A binder for this site on a DUF4304 domain-containing protein, from the Bacteroidota/Chlorobiota group, has to satisfy a mixed surface. Aromatic and aliphatic side chains offer something to bury, but they lie among polar loops, positive charges and backbone groups that need new hydrogen-bond partners once water is displaced. All structures and binding outcomes here are computed predictions, with no experiment behind them.

The target sequence: MDNKEFKVLFGIIAKENSFERAFGGWFKESPECIAVLDLQKSNYGNYYQLMFKVYVQGMFGNVYIKSKTLLKNTGSVFRGEPPEYKDVFDLDVPIDDEKRKQKLESLFTGFIVPFTDEALTREGIKGLAQKEAVYLLPAVKEQLELLST

The starting design, a 76-residue minibinder: MKKLDLKIKFGEHVAVFFLSDKLDLRAAIDLFQDLLEKNIPFEVEVRDVDDDSDFEEITKDEAREILKEAAKEVLN

The two are predicted to dock like this:
Amino acid sequence: MDNKEFKVLFGIIAKENSFERAFGGWFKESPECIAVLDLQKSNYGNYYQLMFKVYVQGMFGNVYIKSKTLLKNTGSVFRGEPPEYKDVFDLDVPIDDEKRKQKLESLFTGFIVPFTDEALTREGIKGLAQKEAVYLLPAVKEQLELLST
Amino acid sequence: MKKLDLKIKFGEHVAVFFLSDKLDLRAAIDLFQDLLEKNIPFEVEVRDVDDDSDFEEITKDEAREILKEAAKEVLN
């Protein structure tokens, strides 16, 4: 599977899991948050880094909309793919195309969807932080408290 | 000033900060300082946004200077 085929495959699976393609990334929204999937190619090998970005409405006084800016910037909540899935994103690892597809589908149903669905609410983000699934800066924790009152 | 992206990687976390954006830059500075204070191992990479360059690993001293220089330009 080459780079173009992988990006097409990723996009098909993301769309099947309710992400919208826009601005070169993939978006899911709720009243409280916008979640972004950003698929970045590394310059150190034939592999990708999947980046999760979550923008919280009202945080630091901002109102967010789907835009190139959300893909360009980092969210208040961020992380990468789980390490057991890094081989899916490495096109030099000898995985046959059907197995790579199946593992990417498993990543979506088993991690990406549950994680982003939880991250689409302020209370869900607090729960993710308690589980150490995300790292919250002190300023972000403070803003989450302010928005809860 | 150059438009730079700074990538910070630690544990299972990765963030890319657009250093010409005030909020991203503040977040990058705060994360950099928080990881150092807590003695958490991390890697830093940089790329020139306008040059369509790939990320290159840099030292923490180089990252500190980049963040300091960006702060003078963007946070004034």

In the starting model, the binder's second strand ran along target M51, T74 and F78, while its first strand and first helix met around target F78 and Y135. A distant binder loop reached target N43 and Y44. Each mutant was compared with the reference, meaning the best design up to that point. Replacements always refer to the binder.

The first mutant, E12D+V16Y, gave a large predicted loss. In the loop between the first two strands, E12 had formed a salt bridge with target R79 and a backbone hydrogen bond with G80. The shorter aspartate kept only the contact with P83. On the second strand, Y16 still met target M51 and bonded to T74, though no longer backbone to backbone. Either disturbance could have been responsible.

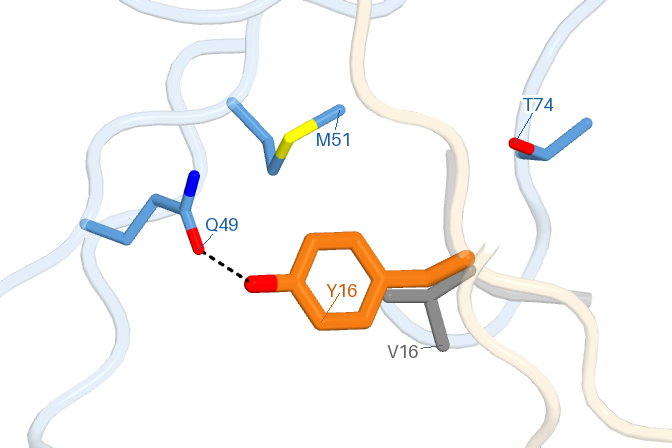
V16Y beside target Q49, M51 and T74, with the old side chain gray, the new one orange and the target's residues blue. Only one of the repeated predictions is pictured each time, with dashes for its possible hydrogen bonds; the text goes by what most predictions agree on, which may be fewer bonds.

L35W+E56L also brought a large predicted loss. L35, in the first helix, had only grazed target Y135, as loop residue E56 had Y44. The mutant could not be placed reliably on the target, so crowding by the bulky tryptophan is only a guess.

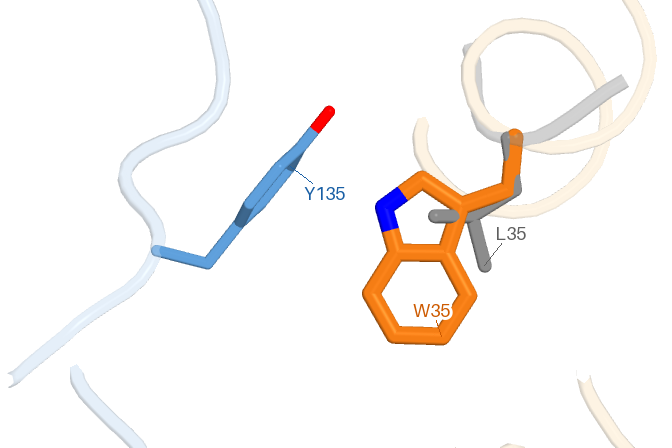
L35W near target Y135, with the mutant laid onto the earlier design's pose.

R47K, on the third strand, left predicted binding about the same. The arginine had brushed target Q40 and the lysine brushed N43, while binder S53 gained a backbone hydrogen bond to N43. Swapping one positive side chain for another at the fringe apparently mattered little.

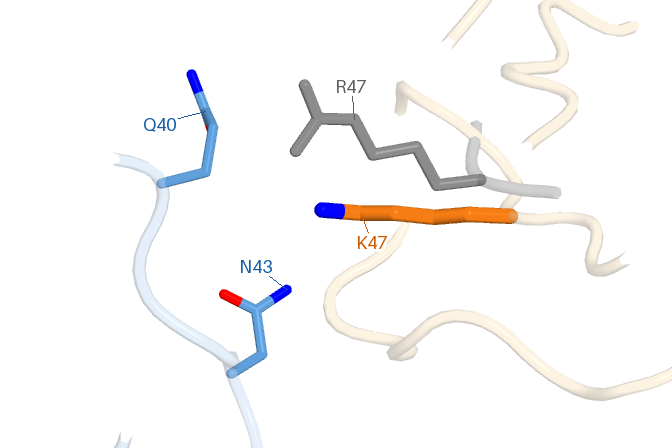
R47K with target Q40 and N43.

D30E produced a clear predicted gain. From the first helix, the aspartate had touched only target L137. Glutamate kept that contact, extended to P138 and A139, and accepted a hydrogen bond from the A139 backbone. Its extra methylene probably let the same charge reach the start of a target helix, where backbone NH groups often lack partners. This mutant became the reference.

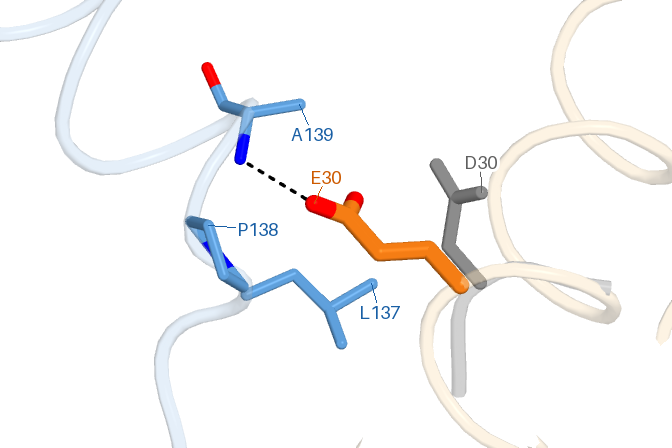
D30E with target L137, P138 and A139.

With A15Y+L31V came a large predicted loss. A15, on the second strand, had rested against target F78, and helix residue L31 against F78, Y135 and L137. No dependable binding arrangement emerged for the mutant. Tyrosine may have overfilled a tight space, or valine may have fallen short of the hydrophobic patch.

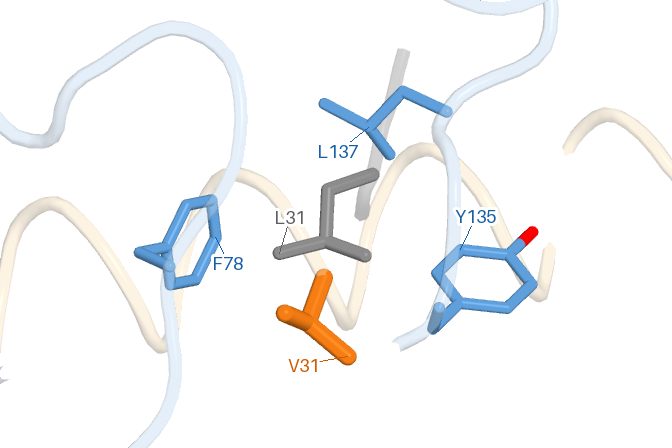
L31V with target F78, Y135 and L137.

L31I+D54N was another large predicted loss. Isoleucine kept leucine's partners. In the reference, loop residue D54 hydrogen-bonded to target S42 and the N43 backbone, whereas asparagine bonded to N43 and lost S42. Hydrogen bonds from binder V16 to target T74 and binder K38 to target Y135 also vanished. The missing carboxylate or isoleucine's different branching could each have unsettled the fit.

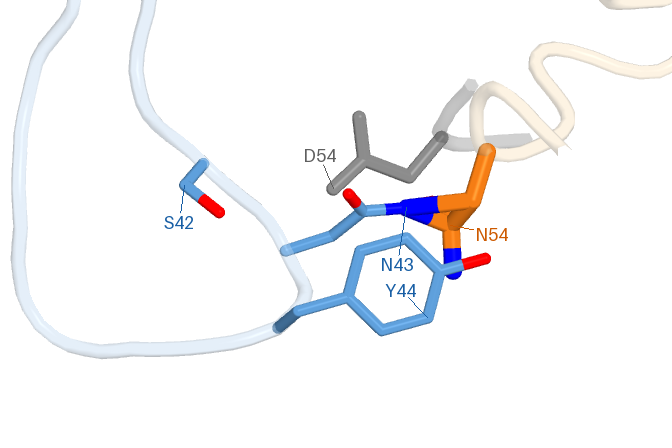
D54N with target S42, N43 and Y44.

L23E made no real difference to the prediction. This first-helix position gave up a hydrophobic contact with target F60 for a hydrogen bond to N62, seemingly an even trade.

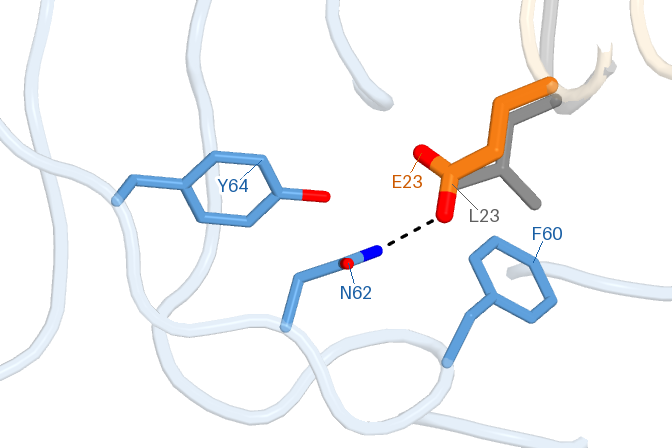
L23E with target F60, N62 and Y64.

For E12P+F18N, the result was a clear predicted gain. Proline gave up the salt bridge but lay against target R79 and kept the backbone bond to G80, perhaps while stiffening the loop. On the second strand, F18 had leaned on target K72, whereas asparagine hydrogen-bonded to N73, which binder D21 now touched too. Target K72 lost its salt bridge with binder D5, but also an unfavorable closeness to binder R47. Neither replacement can be credited alone, and both joined D30E in the new reference.

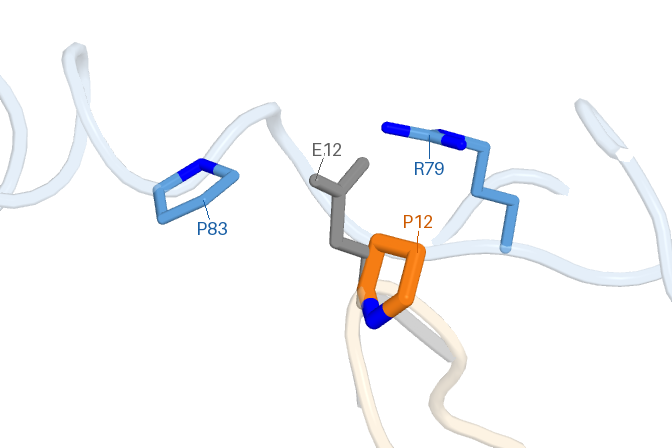
E12P with target R79 and P83.

P12W+K38Q led to a large predicted loss. Tryptophan retained the backbone bond to target G80 but lay against P83 instead of R79. In the first helix, glutamine preserved the hydrogen bond that K38 had made to target Y135. With so much intact, the contacts do not readily explain the size of the drop.

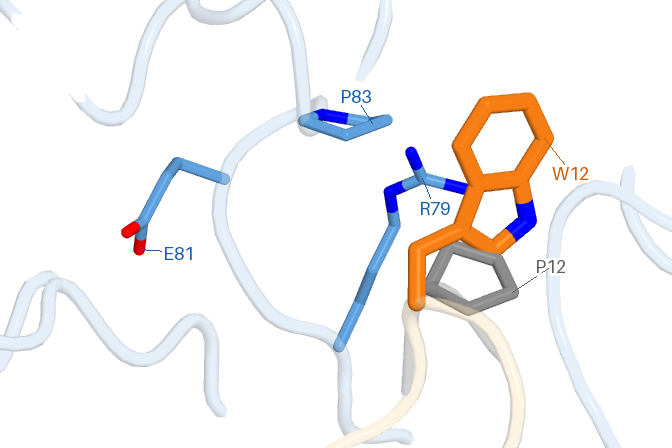
P12W with target R79, E81 and P83.

Predicted binding held roughly level with H13N+D52G. On the second strand, H13 had touched target F78, V134 and Y135, but asparagine kept only F78. Loop residue 52 lost its backbone bond to target N43, and binder K38 its bond to Y135. New contacts may have compensated, as binder D24 settled against target T74 and binder E56 hydrogen-bonded to Y44.

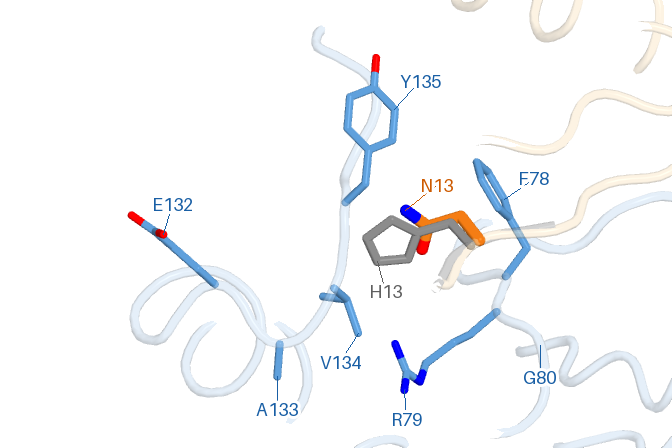
H13N with target F78, R79, G80, V134 and Y135 among the residues drawn.

S53N was likewise neutral in the prediction. The loop serine had only skimmed target N43 and Y44, and asparagine found no lasting partner, so there was probably little to lose.

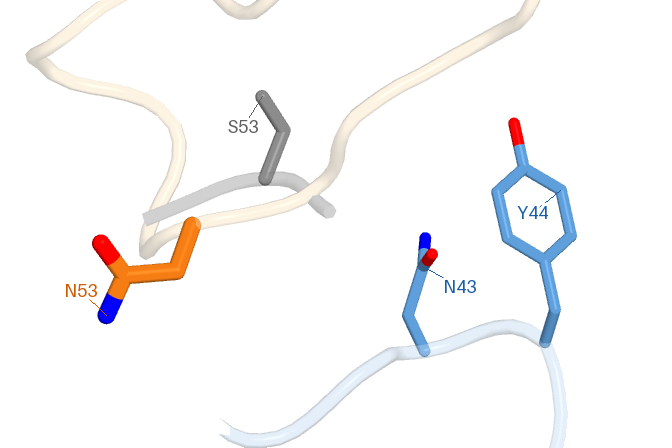
S53N with target N43 and Y44.

A27L+S53T yielded neither a predicted gain nor a loss. Leucine turned the first helix's faint contact with target L137 into a fuller one, while threonine remained at the margin of N43. The added hydrophobic contact brought no evident benefit in this pairing.

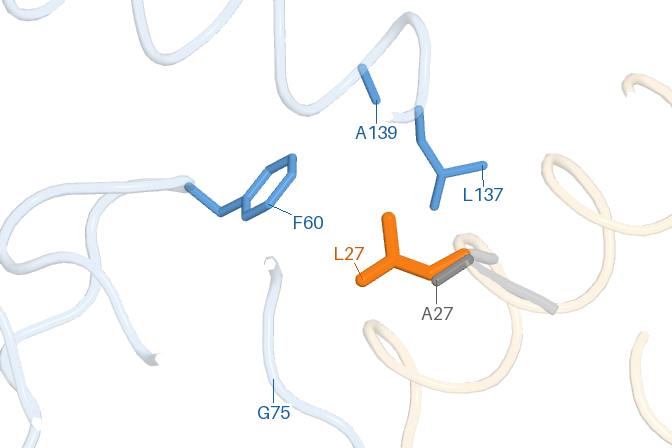
A27L with target F60, G75, L137 and A139.

F10Y+K38F incurred a large predicted loss. F10, on the first strand, had nestled against target F78 and Y135, and K38 had hydrogen-bonded to Y135. The mutant's position on the target was too uncertain to read contacts from. An added hydroxyl at position 10 might be hard to bury, and phenylalanine at 38 cannot supply lysine's hydrogen bond.

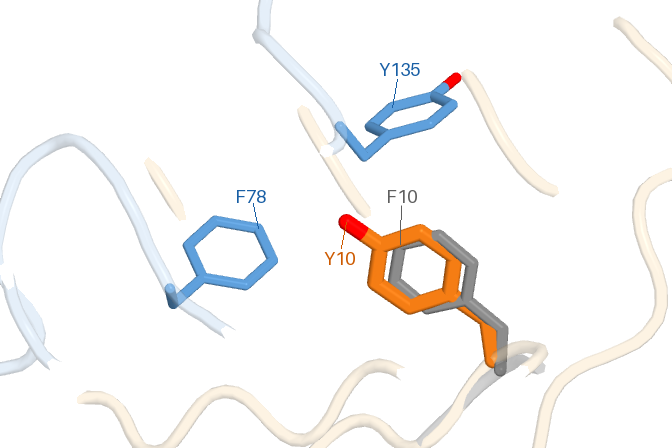
F10Y near target F78 and Y135, with the mutant laid onto the earlier design's pose.

F10L+P12Q, too, registered a large predicted loss. It removed the ring that met target F78 and Y135 along with the proline beside R79. Again there was no trustworthy model of the complex to show which mattered.

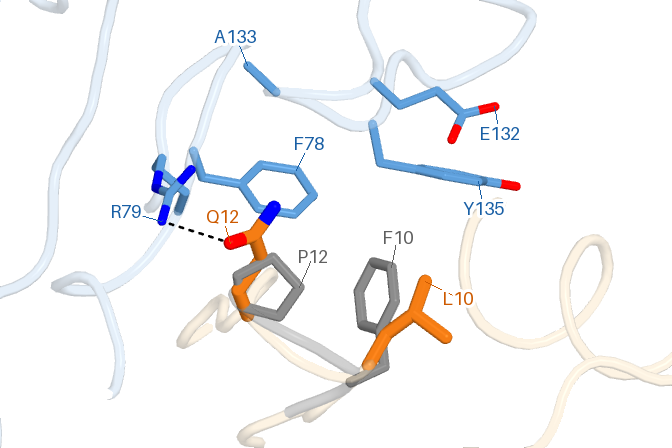
F10L+P12Q with target F78, R79, E132, A133 and Y135.

F10L on its own gave a large predicted loss. Leucine still touched target Y135 but no longer F78, and a new contact between binder V14 and target G80 did not make up for it. The broad phenyl ring seems necessary to span both aromatics. This replacement could be enough to account for the previous mutant's drop.

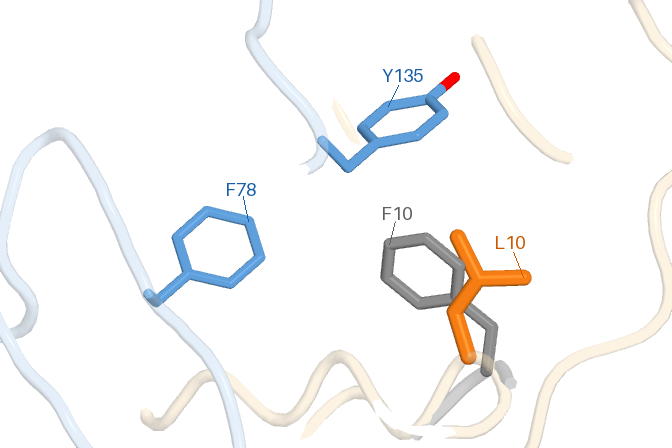
F10L with target F78 and Y135.

S53G left the prediction essentially unchanged. Glycine stayed in glancing contact with target N43, suggesting, as asparagine and threonine had, that this side chain contributed little.

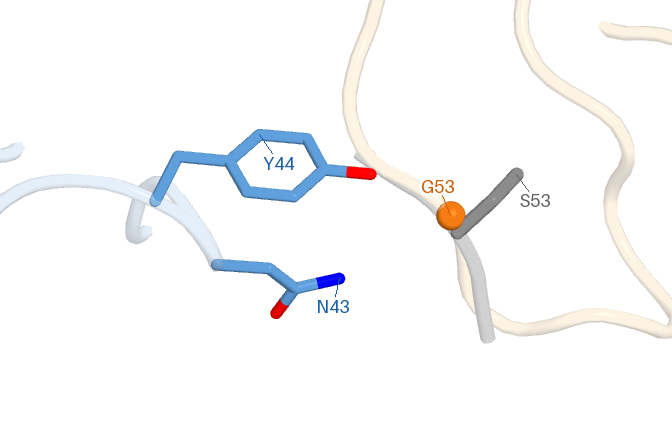
S53G with target N43 and Y44.

The best design overall was E12P+F18N+D30E, a large predicted gain over the start, with a confidently modelled interface.

Its sequence: MKKLDLKIKFGPHVAVFNLSDKLDLRAAIELFQDLLEKNIPFEVEVRDVDDDSDFEEITKDEAREILKEAAKEVLN

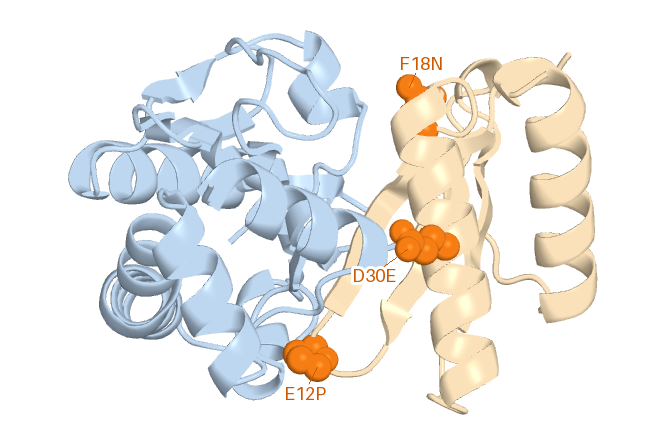
The final complex, with the target pale blue, the binder pale orange and the side chains that differ from the start as orange spheres.

The predictions favor a binder that covers target F78 and Y135 with well-fitted hydrophobic side chains. Phenylalanine at binder position 10 has the most direct support, with A15 and L31 completing the patch and D34 and K38 hydrogen-bonding to Y135. Binder V14 and V16 supply compact hydrophobic contacts with target M51.

Around that core, the predictions favor polar groups with the right reach: glutamate at 30 for the target's A139 backbone, and aspartate at 54 for S42 and N43, although the latter was never tested alone. They also favor the pairing of proline at 12, which keeps the backbone bond to target G80, with asparagine at 18 facing N73. Salt bridges to target R79 and K72 appear dispensable in that combination.

The clearest thing to avoid is shrinking F10 to leucine. Large aromatics at 12, 15, 16, 35 or 38, and beta-branched residues at 31, also deserve caution, though each appeared only alongside another replacement. Positions 23, 47 and 53 tolerated what was tried without a predicted gain.